User: The target is a bacterial HTH hxlR-type domain-containing protein: MALVMISGKWKLRIYDVLKKGESVRYSLINTELKDISEKTLTAQLREMEQDGIITREVYPEVPPRVEYQLTSLGRSLQTVFDALNNWGLACIEFKKAEQDKAIKNPLGLQS

The starting design is a 79-residue minibinder: SPAAVAELKALLEPLVRDGILSERIAQDMFDRIVGMSEEYGVSLDPLISKLKSIDYEHLKKAGREENAERAKRSGLANQ

Modelled complex:
């Protein structure tokens, strides 16, 4: 259940992989995400392609090589995705601070 | 808070209306943001402030340009 809420960030993790390189192999994306099934990864990439965030290239090797890269729109959305990431980190820091307060003041009288 | 949730929705709606984000991505972002705010007890206000600072007209232009590029690729593929 907690992983389902966190896994809603698969697209953000895919985005982070793609923003580091100009064009990235499908196999590298799969390796970097580790816990994602290929079925799920393929579905996420398809949605991002349909939304214009990424583009897909197929190279005629044997077997065929598939690579992805961010579109101009995808790169323009970086400020939105960065805002989400920074806010998510702040959520984690806030939770950590609340836990520390509870340990020091278990009755909660100062909160 | 309900007011902050409504404001977040109002910030995301134009992005969907103007084709910048799909309805699916916008809904996933909304659900995740609200869920994290509720789970962690963190205010949405700092995120809303940051989202308001985004150059929406730049995103609109980039979205229209990408949609035009996709239409050209699709039309060429259908020959």

Where do they meet?

Advisor: Mostly along the target's helices. The binder's second and third helices cover a hydrophobic patch around target Ala83, Leu84 and Trp87, while its fourth lies against target Leu73, Ser76 and Leu77. At a polar edge, binder Ser22 hydrogen-bonds to target Asp51. All structures and binding outcomes here are computed, not measured.

User: What happens to binding when the binder carries Arg70→Tyr?

Advisor: Predicted binding deteriorates, so the starting design remains the baseline, the best design so far. Arg70, in the binder's fourth helix, grazes target Gln50, Asp51 and Gly52, whereas the variant cannot be placed reliably. A flexible, positive side chain may suit this acidic edge better than a ring.

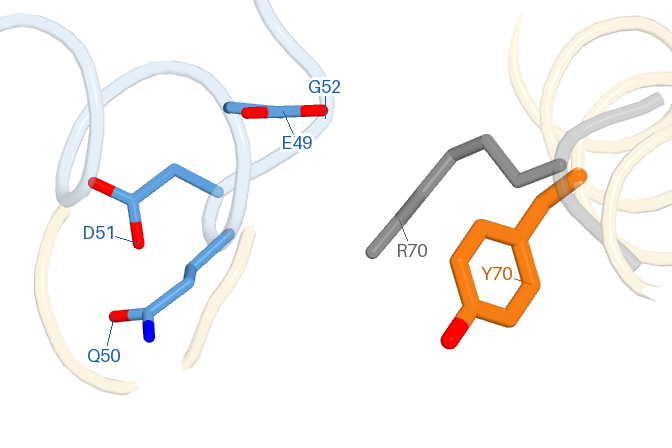
Binder Arg70→Tyr, with the old side chain gray, the new one orange, and target Glu49, Gln50, Asp51 and Gly52 blue. In every panel, a dashed line is a polar contact in that particular model; some don't hold up in repeat predictions, and the text doesn't count them.

User: Rate Ile54→Met: helps, hurts, or neutral?

Advisor: Neutral in the prediction, so it is not kept. The binder's loop residue Ile54 rests on target Thr79 and Val80. Methionine only brushes Val80, but binder Leu51 now settles against that residue, perhaps compensating.

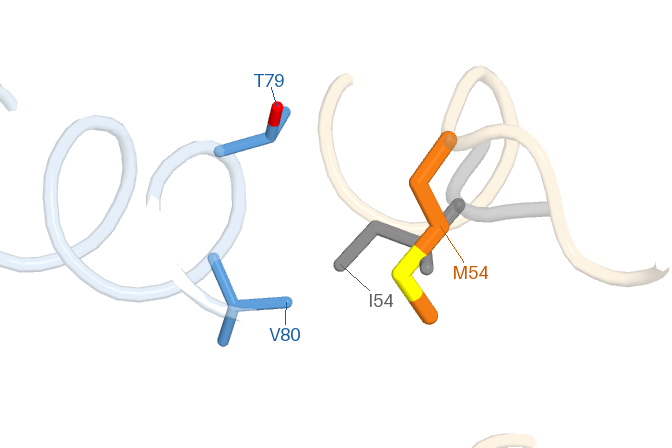
Binder Ile54→Met beside target Thr79 and Val80.

User: Does Gly41→Ser make this a weaker binder?

Advisor: Not weaker, just equivalent as modelled, and the baseline stands. This binder loop glycine hardly reaches target Phe94, and serine finds no lasting partner. Binder Met36 loses its contact with target Cys91 at no apparent cost.

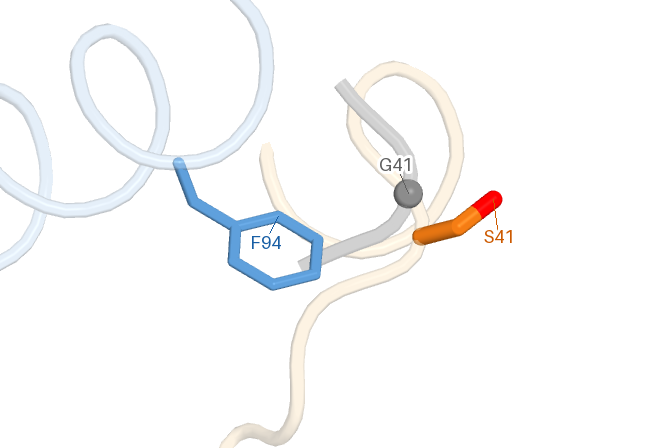
Binder Gly41→Ser near target Phe94.

User: In the model, does Leu59→Gly tighten or loosen the complex?

Advisor: It loosens the modelled complex. Leu59, in the binder's fourth helix, lies against target Ser76 and Leu77, and with glycine no dependable arrangement emerges. Removing the side chain probably sacrifices hydrophobic packing and may destabilize the helix.

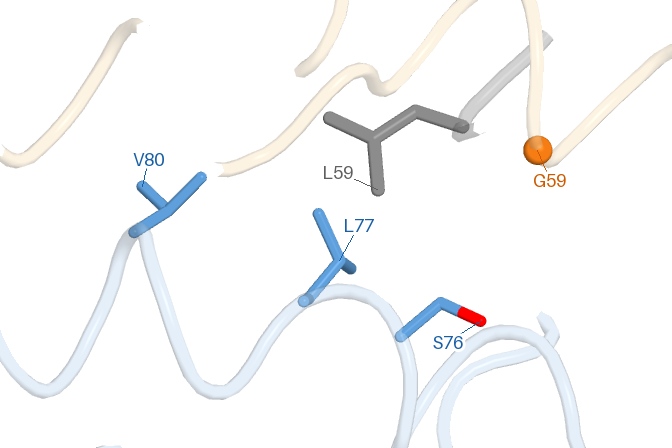
Binder Leu59→Gly, overlaid on the baseline pose, with target Ser76, Leu77 and Val80.

User: Rank Arg73→Tyr against the baseline: which binds more strongly?

Advisor: Neither; their predicted binding is equivalent, so arginine stays. It only skims target Thr55 from the binder's fourth helix, and tyrosine makes no consistent contact, so little seems to be at stake.

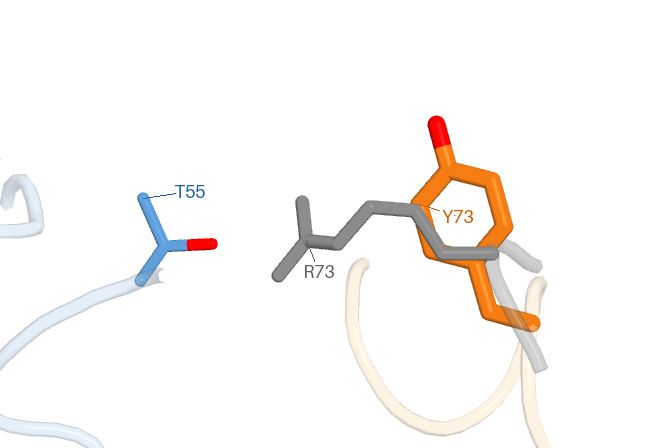
Binder Arg73→Tyr near target Thr55.

User: What happens to binding with Ala10→Leu?

Advisor: It is predicted to stay level, and the substitution is dropped. Neither side chain engages the target from the binder's first helix. Binder Val42 loses contact with target Trp87 without an evident penalty.

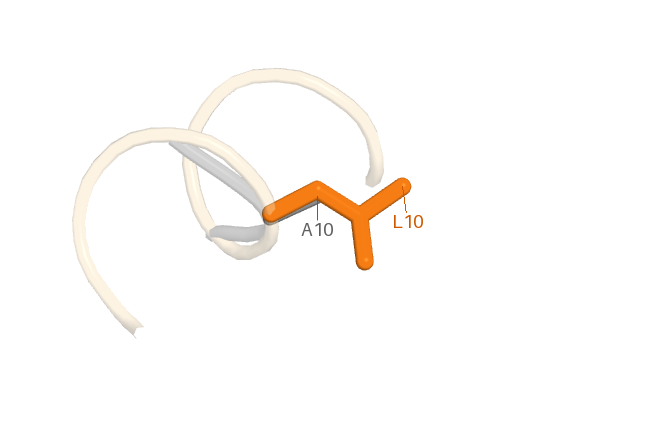
Binder Ala10→Leu, with the old binder overlaid on the new pose and no target residue close enough to draw.

User: Rate Glu66→Leu together with Arg70→Gly: helps, hurts, or neutral?

Advisor: The pair hurts predicted binding. In the binder's fourth helix, Glu66 leans on target Thr71 and Leu73, while Arg70 lightly meets the edge around target Asp51. The variant has no reliable placement, and the blame cannot be divided between the substitutions.

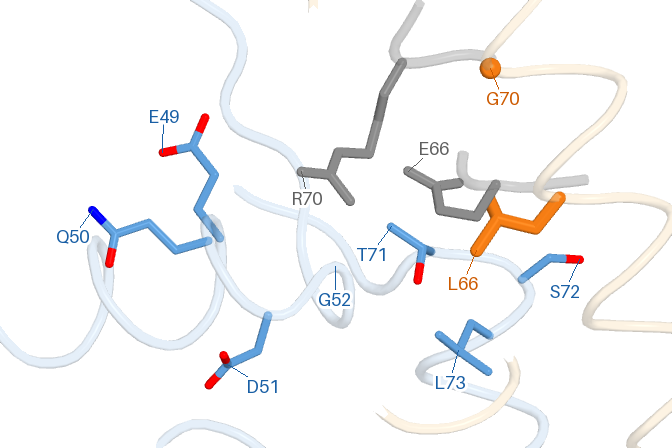
Binder Glu66→Leu and Arg70→Gly with target Glu49 to Gly52 and Thr71 to Leu73.

User: Could you tell me whether Leu47→Val weakens the binder?

Advisor: Yes, a weaker binder is predicted. From the binder's third helix, Leu47 nestles against target Ala83, Leu84 and Trp87, but the valine variant finds no convincing fit. Valine is shorter and branches next to the backbone, which may leave this patch poorly filled.

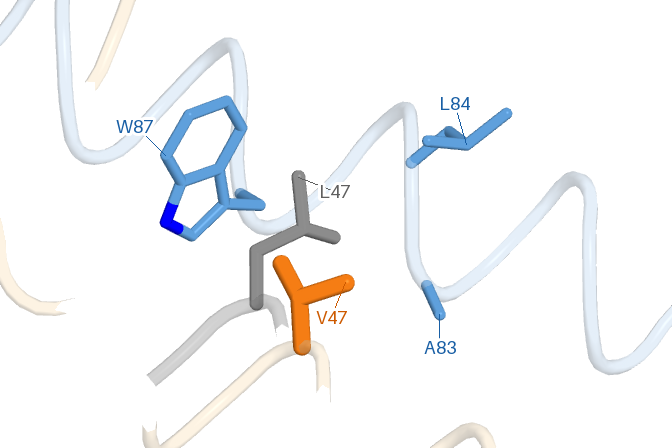
Binder Leu47→Val with target Ala83, Leu84 and Trp87.

User: Do Leu51→Tyr and Leu59→Thr together tighten or loosen the complex?

Advisor: They loosen the computed complex and leave its geometry uncertain. Binder Leu51, in the third helix, grazes target Val80 and Ala83, while binder Leu59 covers target Ser76 and Leu77. A need for leucine at 59 would fit the glycine result too, but the bulky tyrosine could also be responsible.

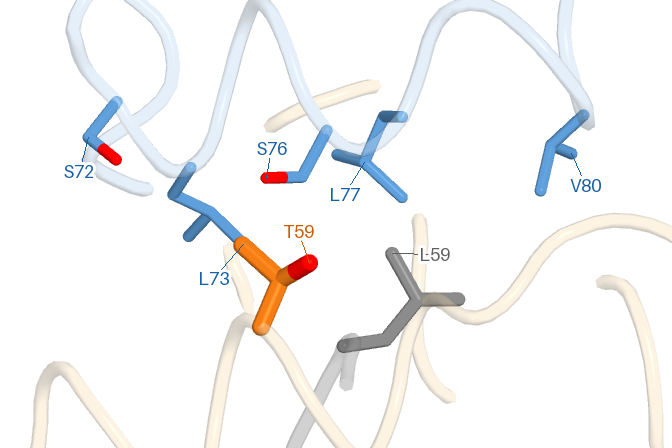
Binder Leu59→Thr, overlaid on the baseline pose, with target Leu73, Ser76, Leu77 and Val80.

User: Which binds more strongly, the baseline or a variant with Met29→Val and Ser43→Met?

Advisor: The baseline, by prediction. Met29, in the binder's second helix, contacts target Leu84, and binder Ser43 hydrogen-bonds to target Trp87 through its loop backbone. The variant yields no trustworthy structure of the complex. Valine may lack the necessary reach, though neither substitution is tested alone.

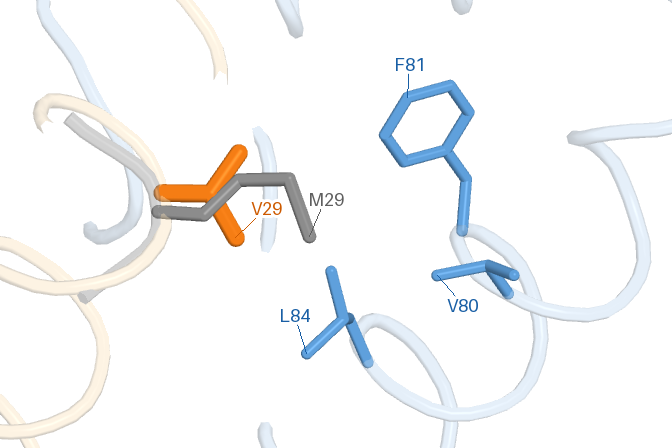
Binder Met29→Val with target Val80, Phe81 and Leu84.

User: What happens when the binder carries Leu15→Phe?

Advisor: Predicted binding improves, and this variant becomes the baseline. Leu15, in the binder's first helix, has no regular target contact, while phenylalanine just reaches target Val80. Binder Arg24 gains a salt bridge to target Asp51, and binder Val42 leaves target Trp87. The ring's own contact is so light that it may act indirectly, by adjusting how the helices sit.

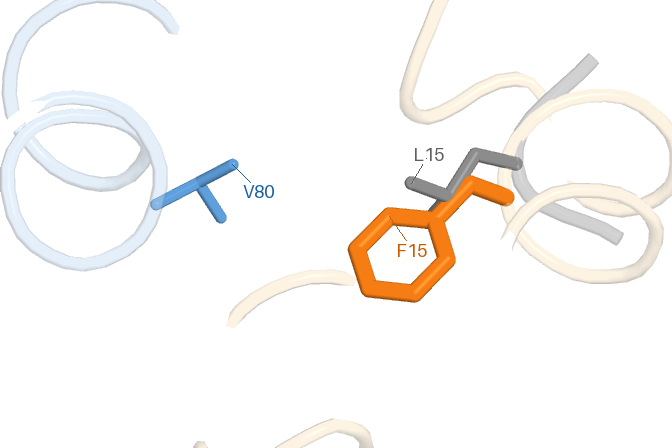
Binder Leu15→Phe near target Val80.

User: Rate Leu21→Tyr with Arg70→Asp: helps, hurts, or neutral?

Advisor: It hurts predicted binding badly, leaving no credible pose. In the new baseline, binder loop residue Leu21 rests on target Leu77, while binder Arg70 hydrogen-bonds to the backbone of target Gln50 and lies against Gly52. Aspartate cannot donate that bond and may be repelled by target Asp51, and tyrosine may crowd Leu77. Either could contribute.

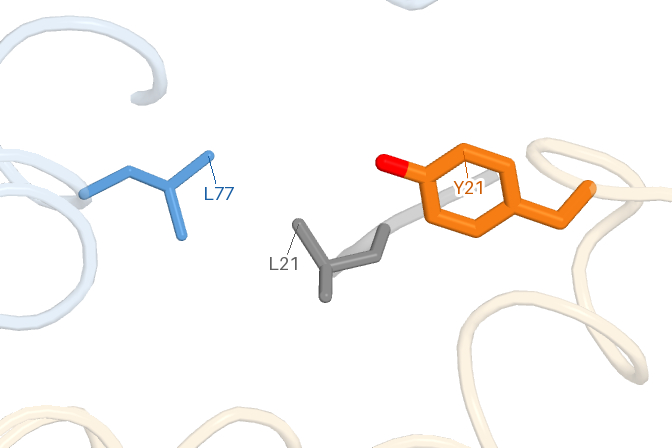
Binder Leu21→Tyr, overlaid on the baseline pose, with target Leu77.

User: I wonder whether Ile33→Ala plus Ala62→Lys makes a weaker binder.

Advisor: Not weaker; far stronger, in fact, as predicted, and both join the baseline. In the binder's second helix, Ile33 touches target Leu84 and Trp87, whereas alanine keeps only Trp87. In the fourth, Lys62 retains alanine's contact with target Leu73 and adds a hydrogen bond to target Ser72. Binder Arg24 also packs against target Asp51, and binder Met29 against target Val80. The smaller residue may allow closer seating, but this variant cannot apportion the credit.

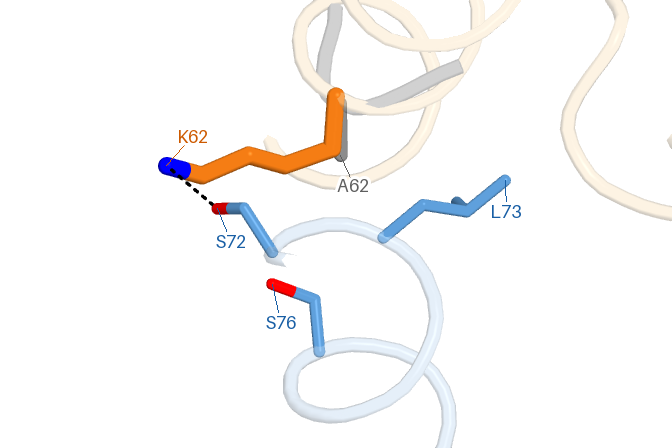
Binder Ala62→Lys with target Ser72, Leu73 and Ser76.

User: Do His58→Thr and Glu66→Arg tighten or loosen the complex?

Advisor: They loosen it in the model. Both sit in the binder's fourth helix. Threonine gives up histidine's faint contact with target Ser76, and where glutamate meets target Gly52, Thr71 and Leu73, arginine keeps only Thr71. Binder Arg70 also loses its hold on target Gln50 and Gly52. The neighbouring arginines may repel each other, although the threonine's share is unknown.

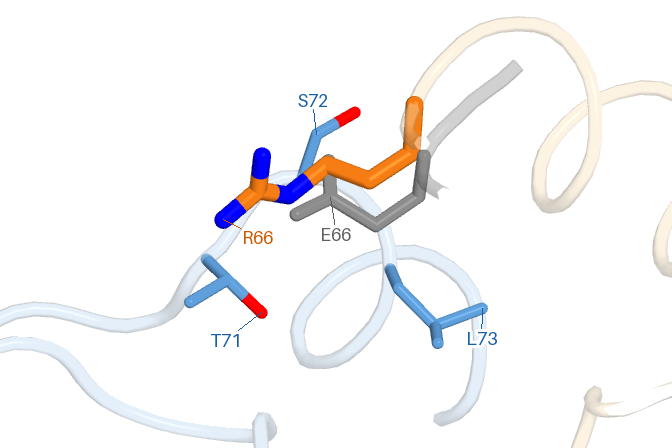
Binder Glu66→Arg, with the old binder overlaid on the new pose, beside target Thr71, Ser72 and Leu73.

User: Rank Glu69→Arg against the baseline: which is stronger?

Advisor: Neither; they are computed to be equivalent, so glutamate stays. It has no stable target partner, while arginine reaches from the binder's fourth helix to hydrogen-bond with target Thr55. Binder Arg73 also bonds to the backbone of target Arg56. The contacts do not explain why no benefit follows.

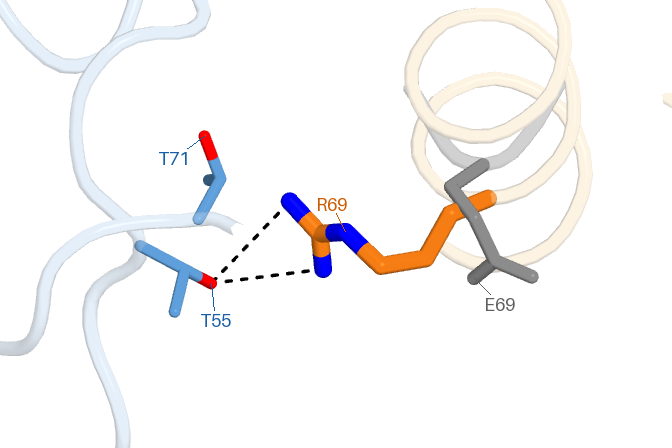
Binder Glu69→Arg with target Thr55 and Thr71.

User: What happens to binding with Ala33→Val?

Advisor: It is predicted to deteriorate sharply. Valine keeps alanine's contact with target Trp87 and adds target Ile6, but binder Arg24 and Met29 lose their packing against target Asp51 and Val80, respectively. That packing is also absent with isoleucine here, suggesting that a branched side chain props the second helix away from the target.

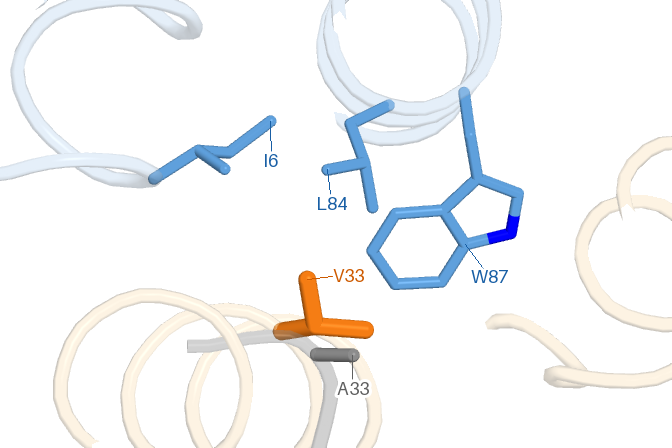
Binder Ala33→Val with target Ile6, Leu84 and Trp87.

User: Rate Leu47→Ile with Glu66→Leu: helps, hurts, or neutral?

Advisor: It hurts greatly in the prediction. Binder Leu47 sits on target Ala83, Leu84 and Trp87, and binder Glu66 on target Gly52, Thr71 and Leu73, but the variant's placement is unresolved. Isoleucine branches near the backbone like valine, so it may fit poorly at 47, though its effect is not isolated.

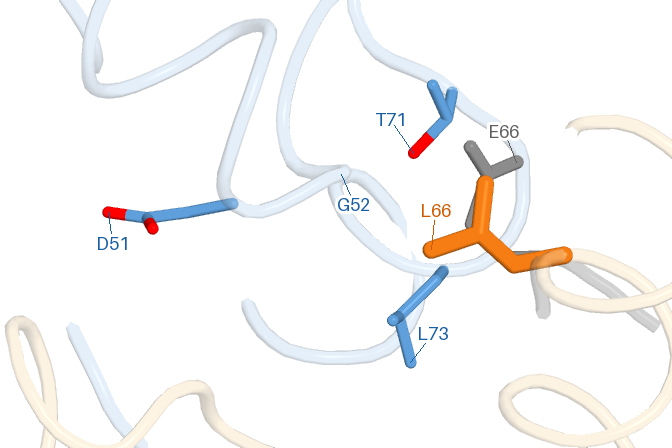
Binder Glu66→Leu with target Asp51, Gly52, Thr71 and Leu73.

User: Would Glu66→Phe make this a weaker binder?

Advisor: Not weaker, just equivalent by prediction, so the baseline is unchanged. The ring covers target Gly52, Thr71 and Leu73 as glutamate does, suggesting that negative charge is dispensable here. Binder Arg70 trades its packing against Gly52 for a hydrogen bond to the backbone of target Glu49.

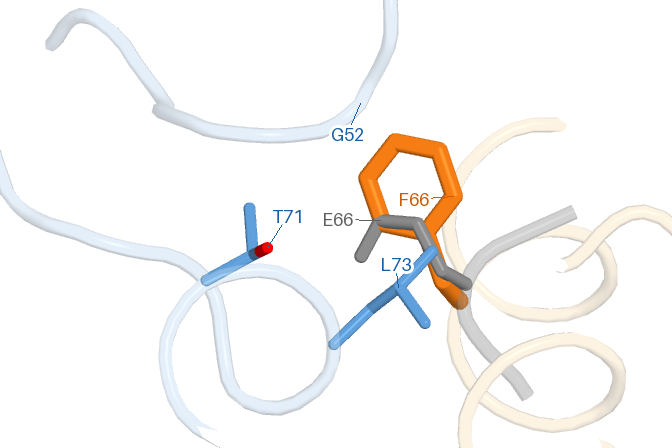
Binder Glu66→Phe with target Gly52, Thr71 and Leu73.

User: Does Arg32→Tyr tighten or loosen the complex?

Advisor: It tightens the modelled complex greatly and is carried forward. Arg32, in the binder's second helix, only brushes target Leu12 and Leu84, whereas tyrosine lies against target Met5, Gly8, Lys9 and Leu12. Glycine probably leaves room for the flat ring, and removing a positive charge near Lys9 may help. Binder Ile25 now meets target Lys11, and binder Asp28 contacts target Ser7 and forms a salt bridge with Lys11, although binder Ala33 leaves target Trp87.

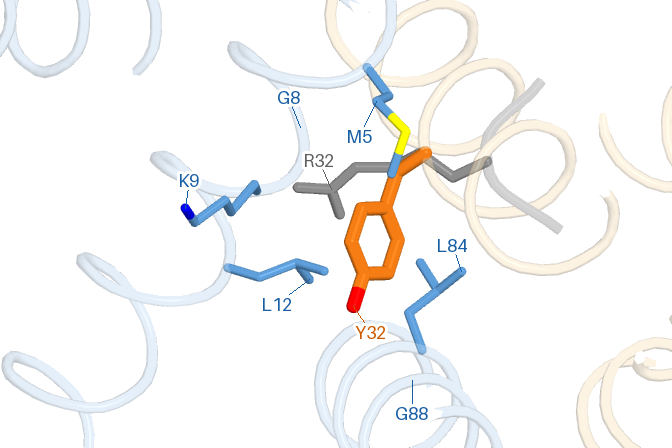
Binder Arg32→Tyr with target Met5, Gly8, Lys9 and Leu12.

User: Which design ranks best overall?

Advisor: The one carrying Leu15→Phe, Arg32→Tyr, Ile33→Ala and Ala62→Lys. It is predicted to bind far better than the start, with a confidently modelled interface.

Its sequence is: SPAAVAELKALLEPFVRDGILSERIAQDMFDYAVGMSEEYGVSLDPLISKLKSIDYEHLKKKGREENAERAKRSGLANQ

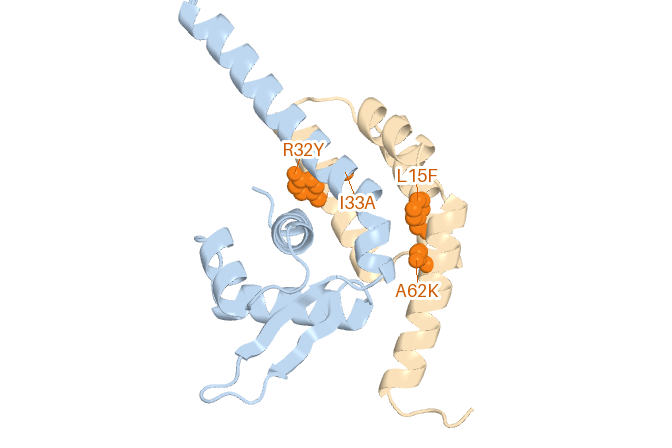
The whole final complex, with the target pale blue, the binder pale orange and side chains that differ from the start as orange spheres.

User: What does this target want from a binder?

Advisor: The predictions favor broad hydrophobic coverage of the target helix running from Leu73 to Lys95. Binder Met29, Met36, Leu44 and Leu47 cover its middle, around target Leu84 and Trp87. Binder Leu21 and Leu59 meet target Leu77, and binder Tyr40 covers the far end. Single substitutions support leucine at binder positions 47 and 59, phenylalanine at 15, tyrosine at 32 and a small alanine at 33.

Around that core, they favor complementary polar groups: binder Ser22 and Arg24 at target Asp51, binder Asp28 at target Lys11, and binder Arg70 at the backbone of target Gln50. Binder Lys62 bonds to target Ser72, though its benefit is never isolated. Binder position 66 accepts glutamate or phenylalanine.

They disfavor shortening binder Leu47 or Leu59, placing a branched residue at 33, or giving up Arg70. Extra contacts alone are a poor guide: arginine at 69 adds hydrogen bonding without a predicted gain, and valine at 33 touches more of the target while costing packing elsewhere.